The site on this target, a TIGR01451-family repeat protein from Kitasatospora, poses a problem of mixed chemistry. Its strands interleave leucine, threonine and tyrosine with charged side chains, and the neighbouring loops are rich in carboxylates. A binder has to cover the nonpolar patches while compensating the polar groups it takes out of water.

Target sequence: MRRRLGPLSRAGTCAAICALATGTTLLGSGPALGEPAPAGHRAAAAAEVHSDLRVIEAEIDPVQPGGTTTLRAVISNDGPGETDAGFAVTVRLPEGATAVGPFFPDNCHPDTEADDLLCHFDTGLPVLRSASVEVPVRVEAGLHPGDQLEDGLVTVYDPDQPEITHSRPFAIDIV

Starting nanobody (VHH): QVQLQESGGGLVQAGGSLRLSCAASGNSFRYYPMGWYRQAPGKEREFVAAIIRPTITKYADSVKGRFTISRDNAKNTVYLQMNSLKPEDTAVYYCASNSKEYWGQGTQVTVSS

Co-folded model of the target and the binder:
């Protein structure tokens, strides 16, 4: 069963249900990103089937100082709806780690303004299906065994409903 | 472990302004998408505003044009600037990660007529 009702979905169900139901447009303060326009809100007004994109895995093997390892993240859609066109995944690496190619999917690009790697999936994610992100990283050579690079983060969102997101932290152990 | 603490609530007259702050402990919050939610007595908690990336924000229709969400990553803090307040804005305001795993304890905003 790949459907995940982890703490975030329970919290969203018990404490923050209103956030999912109120995904209306707020473009008045939307800056350069342009168009979180009315589209997502029309879907919500239809009393509708919603996607529930989640980062169900964010794993990275321990690595020696100066070495290379790969972050592997898995995105699922707990549903009950699928995403319309596509979705985005961001990867924020801890300080001391640098993304090195090649990435999977191919459509992953560094974003210096957000200080992360932005990956686009051009097709939606059906319910009970998953997508993978693979990011090879190199860690600084000046690190020491026993160090932990903290505050890595993988986030998934639908660009048409960006207020509905899910994140999973990760850390890199130095051995 | 992440903890969120709201501040800046209080009593204000209609038409007035307040700025709420949400201070996060732990380094990971400066990169999380964050949001504000509110709950009036006898009502369900509702979405107010979210900030997902430096340049992506979203607002509930009821607050659009009056409220502004922002963040200061150096201070590990998210803000909600609330202008042109109405009695209908009276509620307990909560900050949360947009993963909805972590919530603050809330700050009361009361807008008098």
């Amino acid at each position: 069963m790949r459907r995940r009702l982890g703490p975030l979905s329970r919290a969203g169900t018990c404490a923050a249900i209103c956030a999912l139901a109120t995904g209306t447009t707020l473009l008045g303060s939307g800056p350069a990103l342009g168009e979180p326009a009315p589209a997502g809100h029309r879907a919500a007004a239809a009393a509708e089937v919603h996607s529930d994109l989640r980062v169900i895995e964010a794993e990275i093997d321990p690595v020696q100082p100066g070495g290379t390892t790969t972050l592997r993240a898995v995105i699922s859609n707990d549903g009950p709806g699928e995403t319309d066109a596509g979705f985005a995944v961001t990867v924020r690496l801890p300080e001391g780690a640098t993304a090195v190619g090649p990435f999977f999917p191919d459509n992953c690009h560094p974003d210096t303004e957000a200080d992360d790697l932005l990956c686009h999936f051009d097709t939606g994610l059906p319910v009970l299906r998953s997508a993978s992100v693979e990011v090879p990283v190199r860690v600084e050579a000046g690190l020491h065994p026993g160090d932990q690079l903290e505050d890595g983060l993988v986030t998934v969102y639908d660009p048409d409903q960006p207020e509905i997101t899910h994140s999973r932290p990760f850390a890199i152990d130095i051995v | 472990q992440v903890q969120l603490q709201e501040s800046g609530g209080g009593l204000v007259q209609a038409g007035g302004s307040l700025r709420l702050s949400c201070a996060a402990s732990g380094n990971s919050f400066r990169y999380y998408p964050m949001g504000w939610y509110r709950q009036a007595p006898g009502k369900e908690r509702e979405f107010v505003a979210a900030i997902i990336r430096p340049t992506i924000t979203k607002y509930a229709d009821s607050v659009k044009g009056r409220f502004t969400i922002s963040r200061d990553n150096a201070k590990n803090t998210v803000y909600l600037q609330m202008n042109s307040l109405k009695p209908e804005d009276t509620a307990v305001y909560y900050c949360a990660s947009n993963s909805k795993e972590y919530w603050g304890q809330g700050t009361q905003v009361t807008v008098s007529s």

All structures and binding effects described here are computed, and however plausible, none is a measurement. Residues are numbered sequentially along each chain, without an antibody numbering scheme. Every edit is to the binder, and each round is built on and compared with the template, the best design so far.

## Round 1: P33V+I52M

The P33V+I52M variant is predicted to underperform the template. In the template, Pro33 of CDR1 rests against target Thr155 and Thr165, and Ile52 of CDR2 meets target Pro162, Glu163 and Thr165. The variant cannot be placed reliably on the target. Losing proline's rigidity or isoleucine's compact shape could disturb this shared patch, but the effects are not separated.

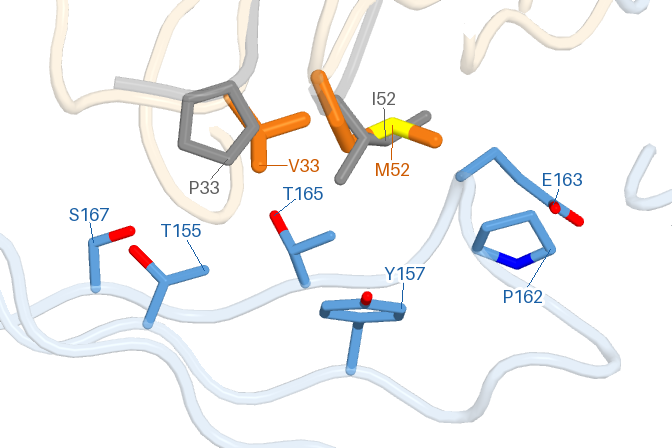
P33V+I52M overlaid on the template's pose near target Thr155, Pro162, Glu163 and Thr165, with old side chains gray, new ones orange and target residues blue. Only one of the repeated predictions is pictured each time, with dashes for its possible hydrogen bonds; a bond that most other predictions lack is treated as absent in the text.

## Round 2: Y32A+Y59R+S99R

Of the template and the Y32A+Y59R+S99R variant, the better predicted binder is the template. Binder Tyr32 covers target Leu153 and Ser167, while Ser99 in CDR3 touches target His166 and hydrogen-bonds to the Ser167 backbone. Binder Tyr59 has no lasting contact. The variant's binding geometry is uncertain, and either removing the ring or crowding position 99 could contribute.

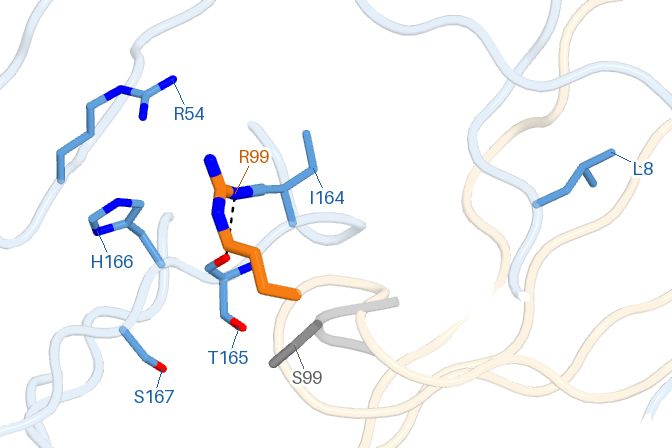
S99R beside target Ile164, Thr165, His166 and Ser167.

## Round 3: R53Y

R53Y weakens predicted binding. Arg53 in CDR2 forms salt bridges with target Asp111 and Asp116 and lies against Tyr157. Tyrosine offers a flat surface but no positive charge, and no dependable complex emerges. This single edit suggests that pairing with the aspartates helps anchor the binder.

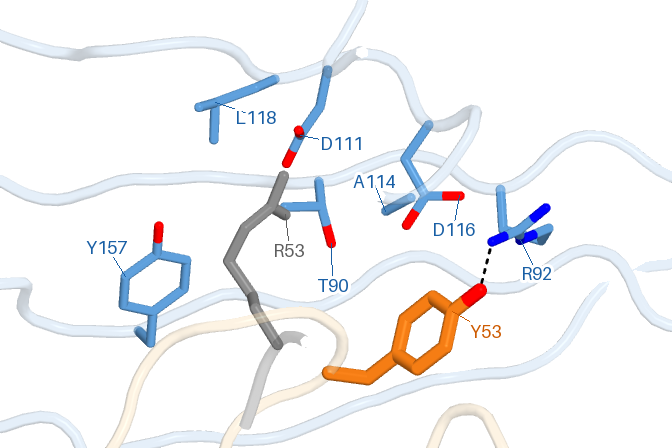
R53Y with target Asp111, Asp116 and Tyr157.

## Round 4: Y31T+P54G

In the model, the Y31T+P54G variant binds less well than the template. Tyr31 in CDR1 both leans on and hydrogen-bonds to target Arg92, and Pro54 in CDR2 touches target Ala114. The variant's position is unresolved. Threonine has less reach and glycine loosens the loop, so either may be responsible.

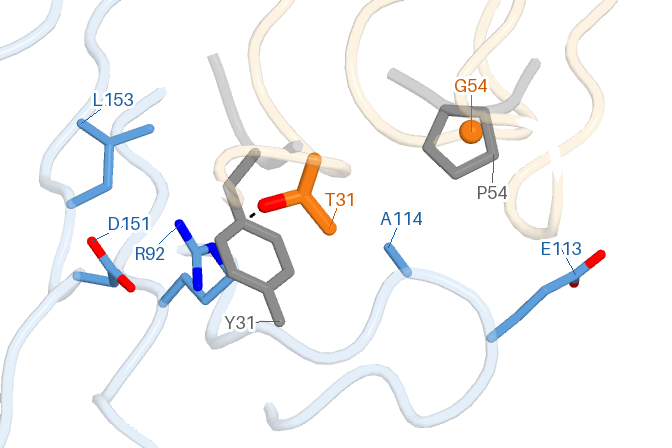
Y31T+P54G near target Arg92, Glu113 and Ala114.

## Round 5: K100R

Between the template and the K100R variant, the prediction favors the variant, which becomes the template. Neither side chain at this CDR3 position holds a steady contact with the target. The binder settles differently, however: its Asn98 gains a hydrogen bond to the target Ser167 backbone, and its Ser99 switches from that backbone to Thr165's. The benefit appears to be indirect.

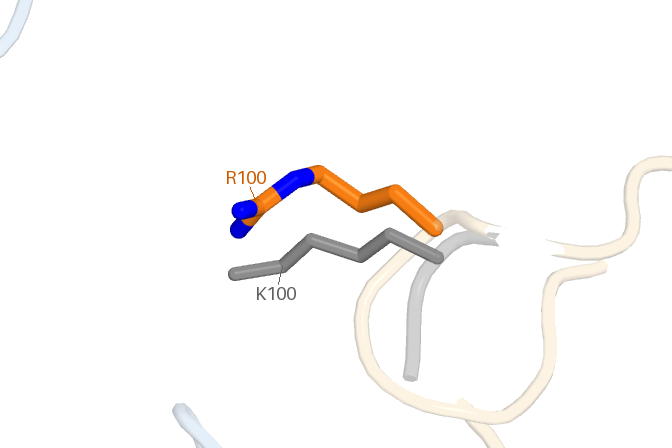
K100R, with the old binder overlaid on the new pose and no target residue near enough to draw.

## Round 6: Y32F+I52W+N98L

Y32F+I52W+N98L greatly weakens predicted binding. The edits remove the hydroxyl from binder Tyr32, put a bulky indole where Ile52 meets target Pro162, Glu163 and Thr165, and replace the Asn98 amide that bonds to the target Ser167 backbone. No trustworthy pose results. Crowding and lost hydrogen bonding are both plausible causes.

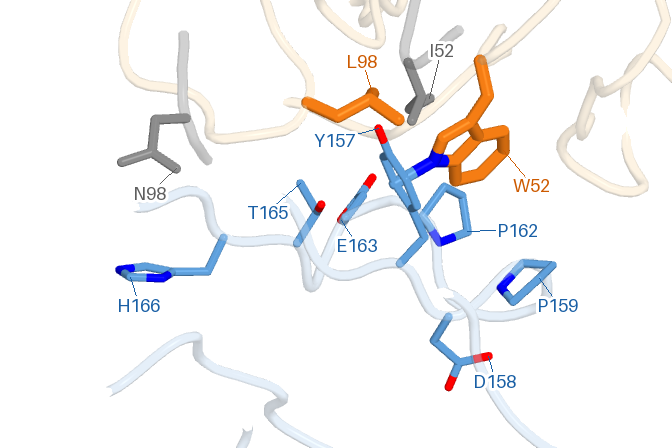
I52W+N98L among target Tyr157, Pro162, Glu163, Thr165 and His166.

## Round 7: Y31K

The Y31K variant is expected to fall short of the template. Binder Lys31 still touches target Arg92 and adds Asp151 and Leu153, with a hydrogen bond to the Asp151 backbone. As the binder moves, its Ser28 backbone also bonds to Asp151. Yet tyrosine's hydrogen bond to Arg92 is gone, and a positive charge now lies beside that arginine. The new contacts apparently do not make up for this.

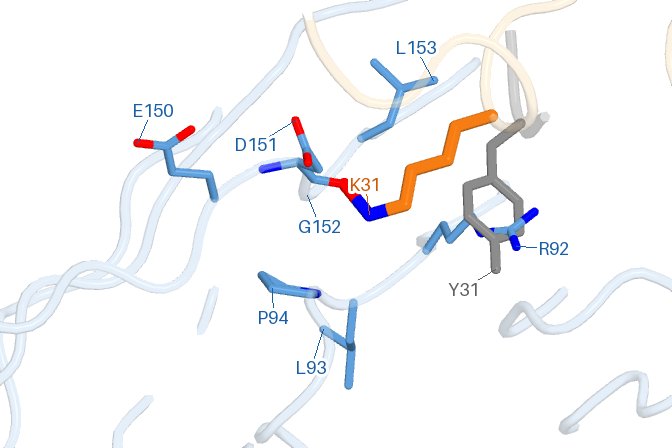
Y31K with target Arg92, Asp151 and Leu153.

## Round 8: N98D

Of the template and the N98D variant, the better modelled binder is the variant, and it is carried forward. Like asparagine, binder Asp98 hydrogen-bonds to the target Ser167 backbone. It also bonds to the Thr165 and Ser167 side chains and sits against His166, while a change in pose brings binder Arg53 onto target Thr90. A short carboxylate probably suits this cluster of hydrogen-bond donors.

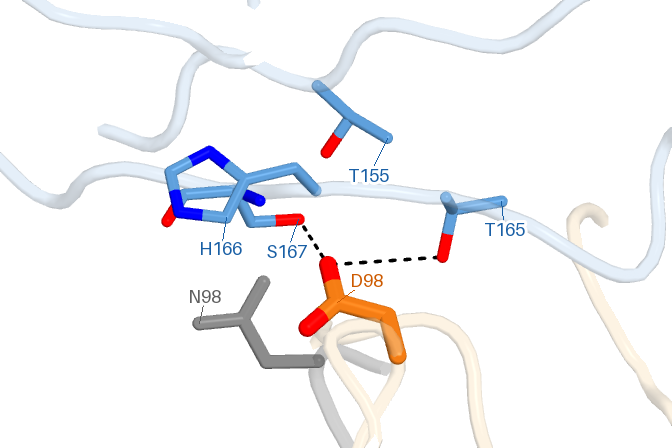
N98D beside target Thr165, His166 and Ser167.

## Round 9: A50R

A50R sharply weakens computed binding. Ala50 in CDR2 abuts target Glu163. Arginine keeps that contact and hydrogen-bonds to Thr165, but forms no salt bridge with the glutamate. The binder is displaced, its Ile52 leaves Glu163, and its Lys58 loses a salt bridge to the same residue. The long side chain seems to disrupt an arrangement that alanine leaves room for.

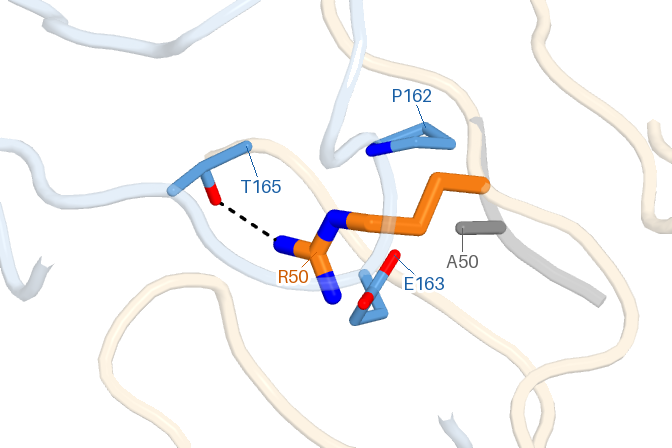
A50R with target Pro162, Glu163 and Thr165.

## Round 10: S28T+T57I

The S28T+T57I variant is predicted to outperform the template and replaces it. Neither original residue has a persistent target contact. Thr28 in CDR1 only grazes target Asp151, and Ile57 in CDR2 remains out of contact. In the adjusted pose, binder Arg100 forms a salt bridge with target Asp52 but also nears the like charge of target Arg54, and binder Asp98 eases away from Thr165. These mixed changes do not clearly explain the gain.

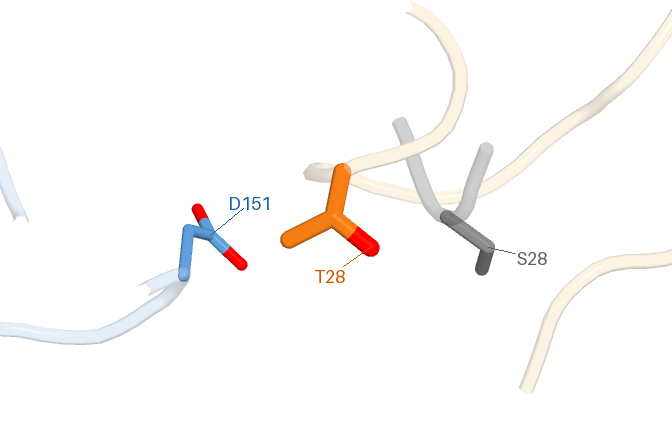
S28T near target Asp151, with the old binder overlaid on the new pose.

## Round 11: D98S+S99F

Set against the D98S+S99F variant, the template is by far the better predicted binder. Both original residues now touch target Thr165 only lightly. Binder Ser98 hydrogen-bonds to target Ser167, and Phe99 presses against Glu163 and Thr165. Meanwhile CDR2 gives up contacts, Ile52 with target Glu163, Arg53 with Thr90 and Thr55 with Glu113. The ring may prop the binder away, though losing the carboxylate could also matter.

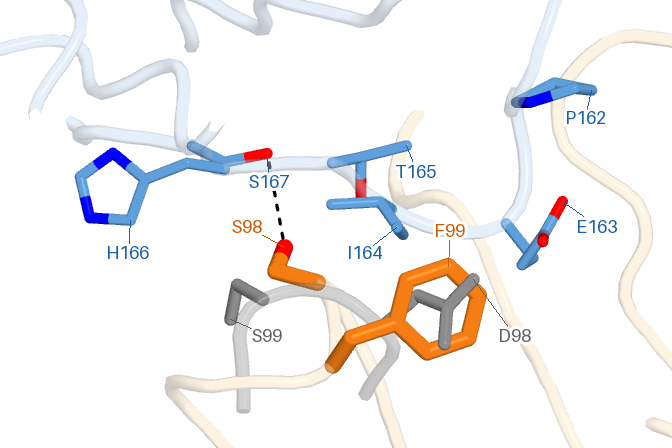
D98S+S99F alongside target Glu163, Thr165 and Ser167.

## Round 12: S99L

S99L weakens modelled binding. Where binder Ser99 brushes target Thr165, leucine reaches Glu163. The binder repositions, with its Pro54 meeting target Glu113 and its Arg53 leaving Thr90. Taken with rounds 2 and 11, this isolated edit suggests that position 99 is poorly suited to large side chains.

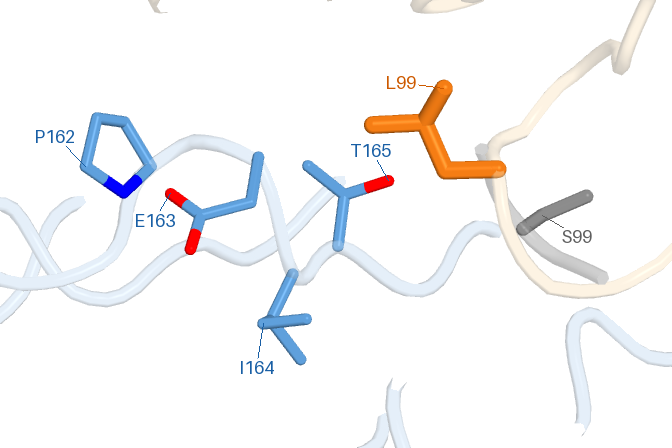
S99L near target Glu163 and Thr165, with the old binder overlaid on the new pose.

## Round 13: N27R+Y31Q+I52L

The N27R+Y31Q+I52L variant is computed to bind far less well than the template. At a previously unengaged CDR1 position, Arg27 forms a salt bridge with target Glu150 and touches Asp151. Binder Gln31 contacts target Arg92 and Leu153 and bonds to the Asp151 backbone, but loses the hydrogen bond to Arg92. Binder Leu52 keeps target Tyr157, Pro162 and Thr165 but releases Glu163.

The pose also changes, with binder Asp98 bonding to the target His166 backbone and binder Thr55 leaving Glu113. The pattern at position 31 echoes round 7, although no single edit can be blamed.

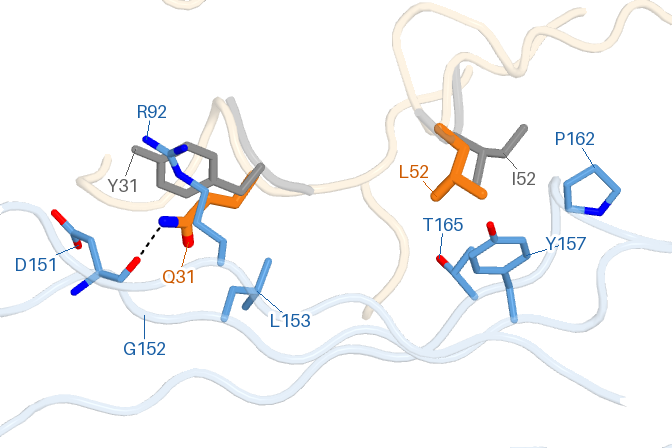
Y31Q+I52L with target Arg92, Asp151, Tyr157 and Thr165, the old binder overlaid on the new pose.

## Round 14: T28N+Y32R+S99L

Of the template and the T28N+Y32R+S99L variant, the prediction strongly favors the template. The variant, which has no well-defined placement, trades the Tyr32 ring over target Leu153 and Ser167 for a flexible cation and alters Thr28 at the edge of target Asp151. S99L is already unfavorable alone, so the larger loss suggests an added cost from one or both CDR1 edits.

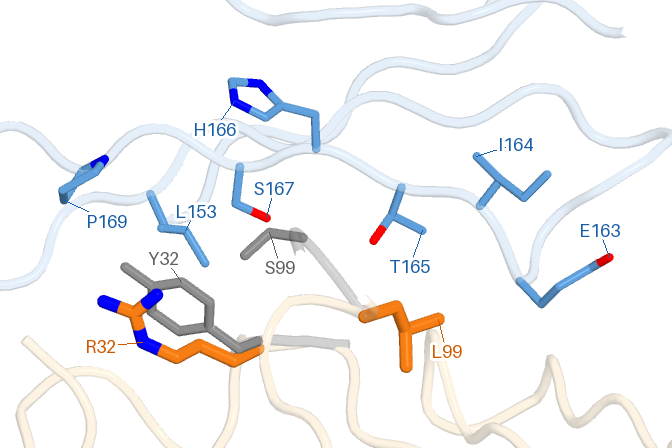
Y32R+S99L overlaid on the template's pose near target Leu153, Glu163, Thr165 and Ser167.

## Round 15: I52V+T55S+R100G

I52V+T55S+R100G improves predicted binding and is retained. Binder Val52 keeps only target Thr165, giving up Tyr157, Pro162 and Glu163, and Ser55 no longer reaches Glu113. Gly100 loses the salt bridge to target Asp52 along with the repulsion from Arg54. As the binder resettles, its Pro54 meets target Glu113, Asp98 returns to Thr165 and Ser99 meets Ile164. Smaller side chains may allow better seating, but their individual contributions are unknown.

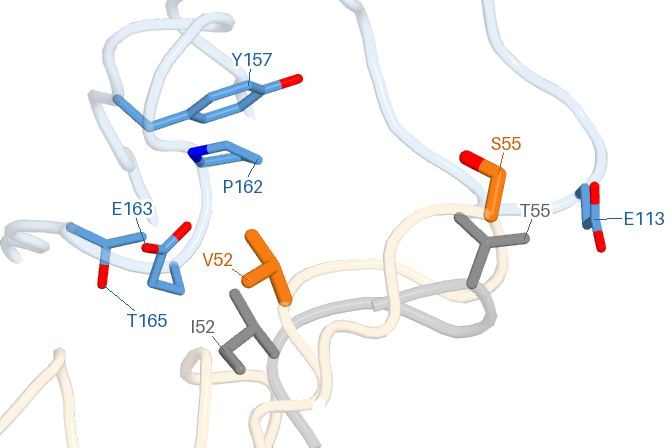
I52V+T55S among target Glu113, Tyr157, Pro162, Glu163 and Thr165.

## What the predictions favor

The best design overall comes from round 15 and carries S28T+I52V+T55S+T57I+N98D+K100G relative to the start. It is predicted to bind far better than the starting nanobody, and its interface is modelled with confidence.

Final sequence: QVQLQESGGGLVQAGGSLRLSCAASGNTFRYYPMGWYRQAPGKEREFVAAIVRPSIIKYADSVKGRFTISRDNAKNTVYLQMNSLKPEDTAVYYCASDSGEYWGQGTQVTVSS

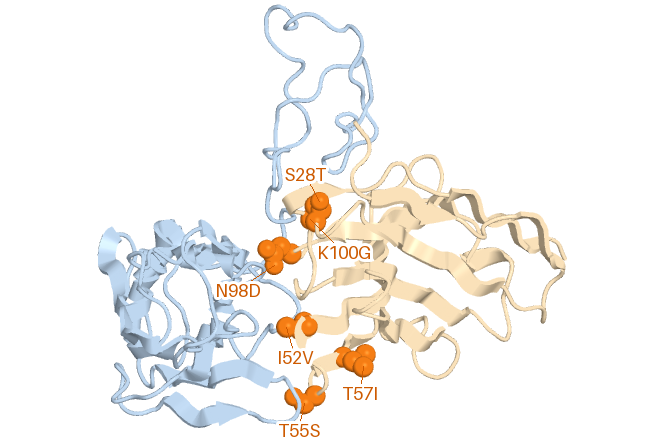
The whole final complex, with the target pale blue, the binder pale orange and side chains that differ from the start as orange spheres.

Single edits give the clearest guidance. The predictions favor arginine at binder position 53 to pair with target Asp111 and Asp116, tyrosine at 31 to engage Arg92, and aspartate at 98 to hydrogen-bond with Thr165 and Ser167. Small residues are preferred at 50, beside target Glu163, and at 99, where serine bonds to the Thr165 backbone.

Other positions rest on combined edits or on the final model alone. Binder Tyr32 covers target Leu153 and Ser167, Pro33 and a compact Val52 meet Thr165, Pro54 meets Glu113 and Ala114, and Ile56 lies against Tyr157 and Pro162. Binder Phe47 and Lys58 flank target Glu163. Two further salt bridges join binder Arg30 to target Asp151 and binder Glu101 to target Arg54.

The models argue against bulk at binder positions 50 and 99, and perhaps 52, and against giving up the charge at 53 or the tyrosine at 31. Extra contacts are not worth pursuing when they cost these existing interactions.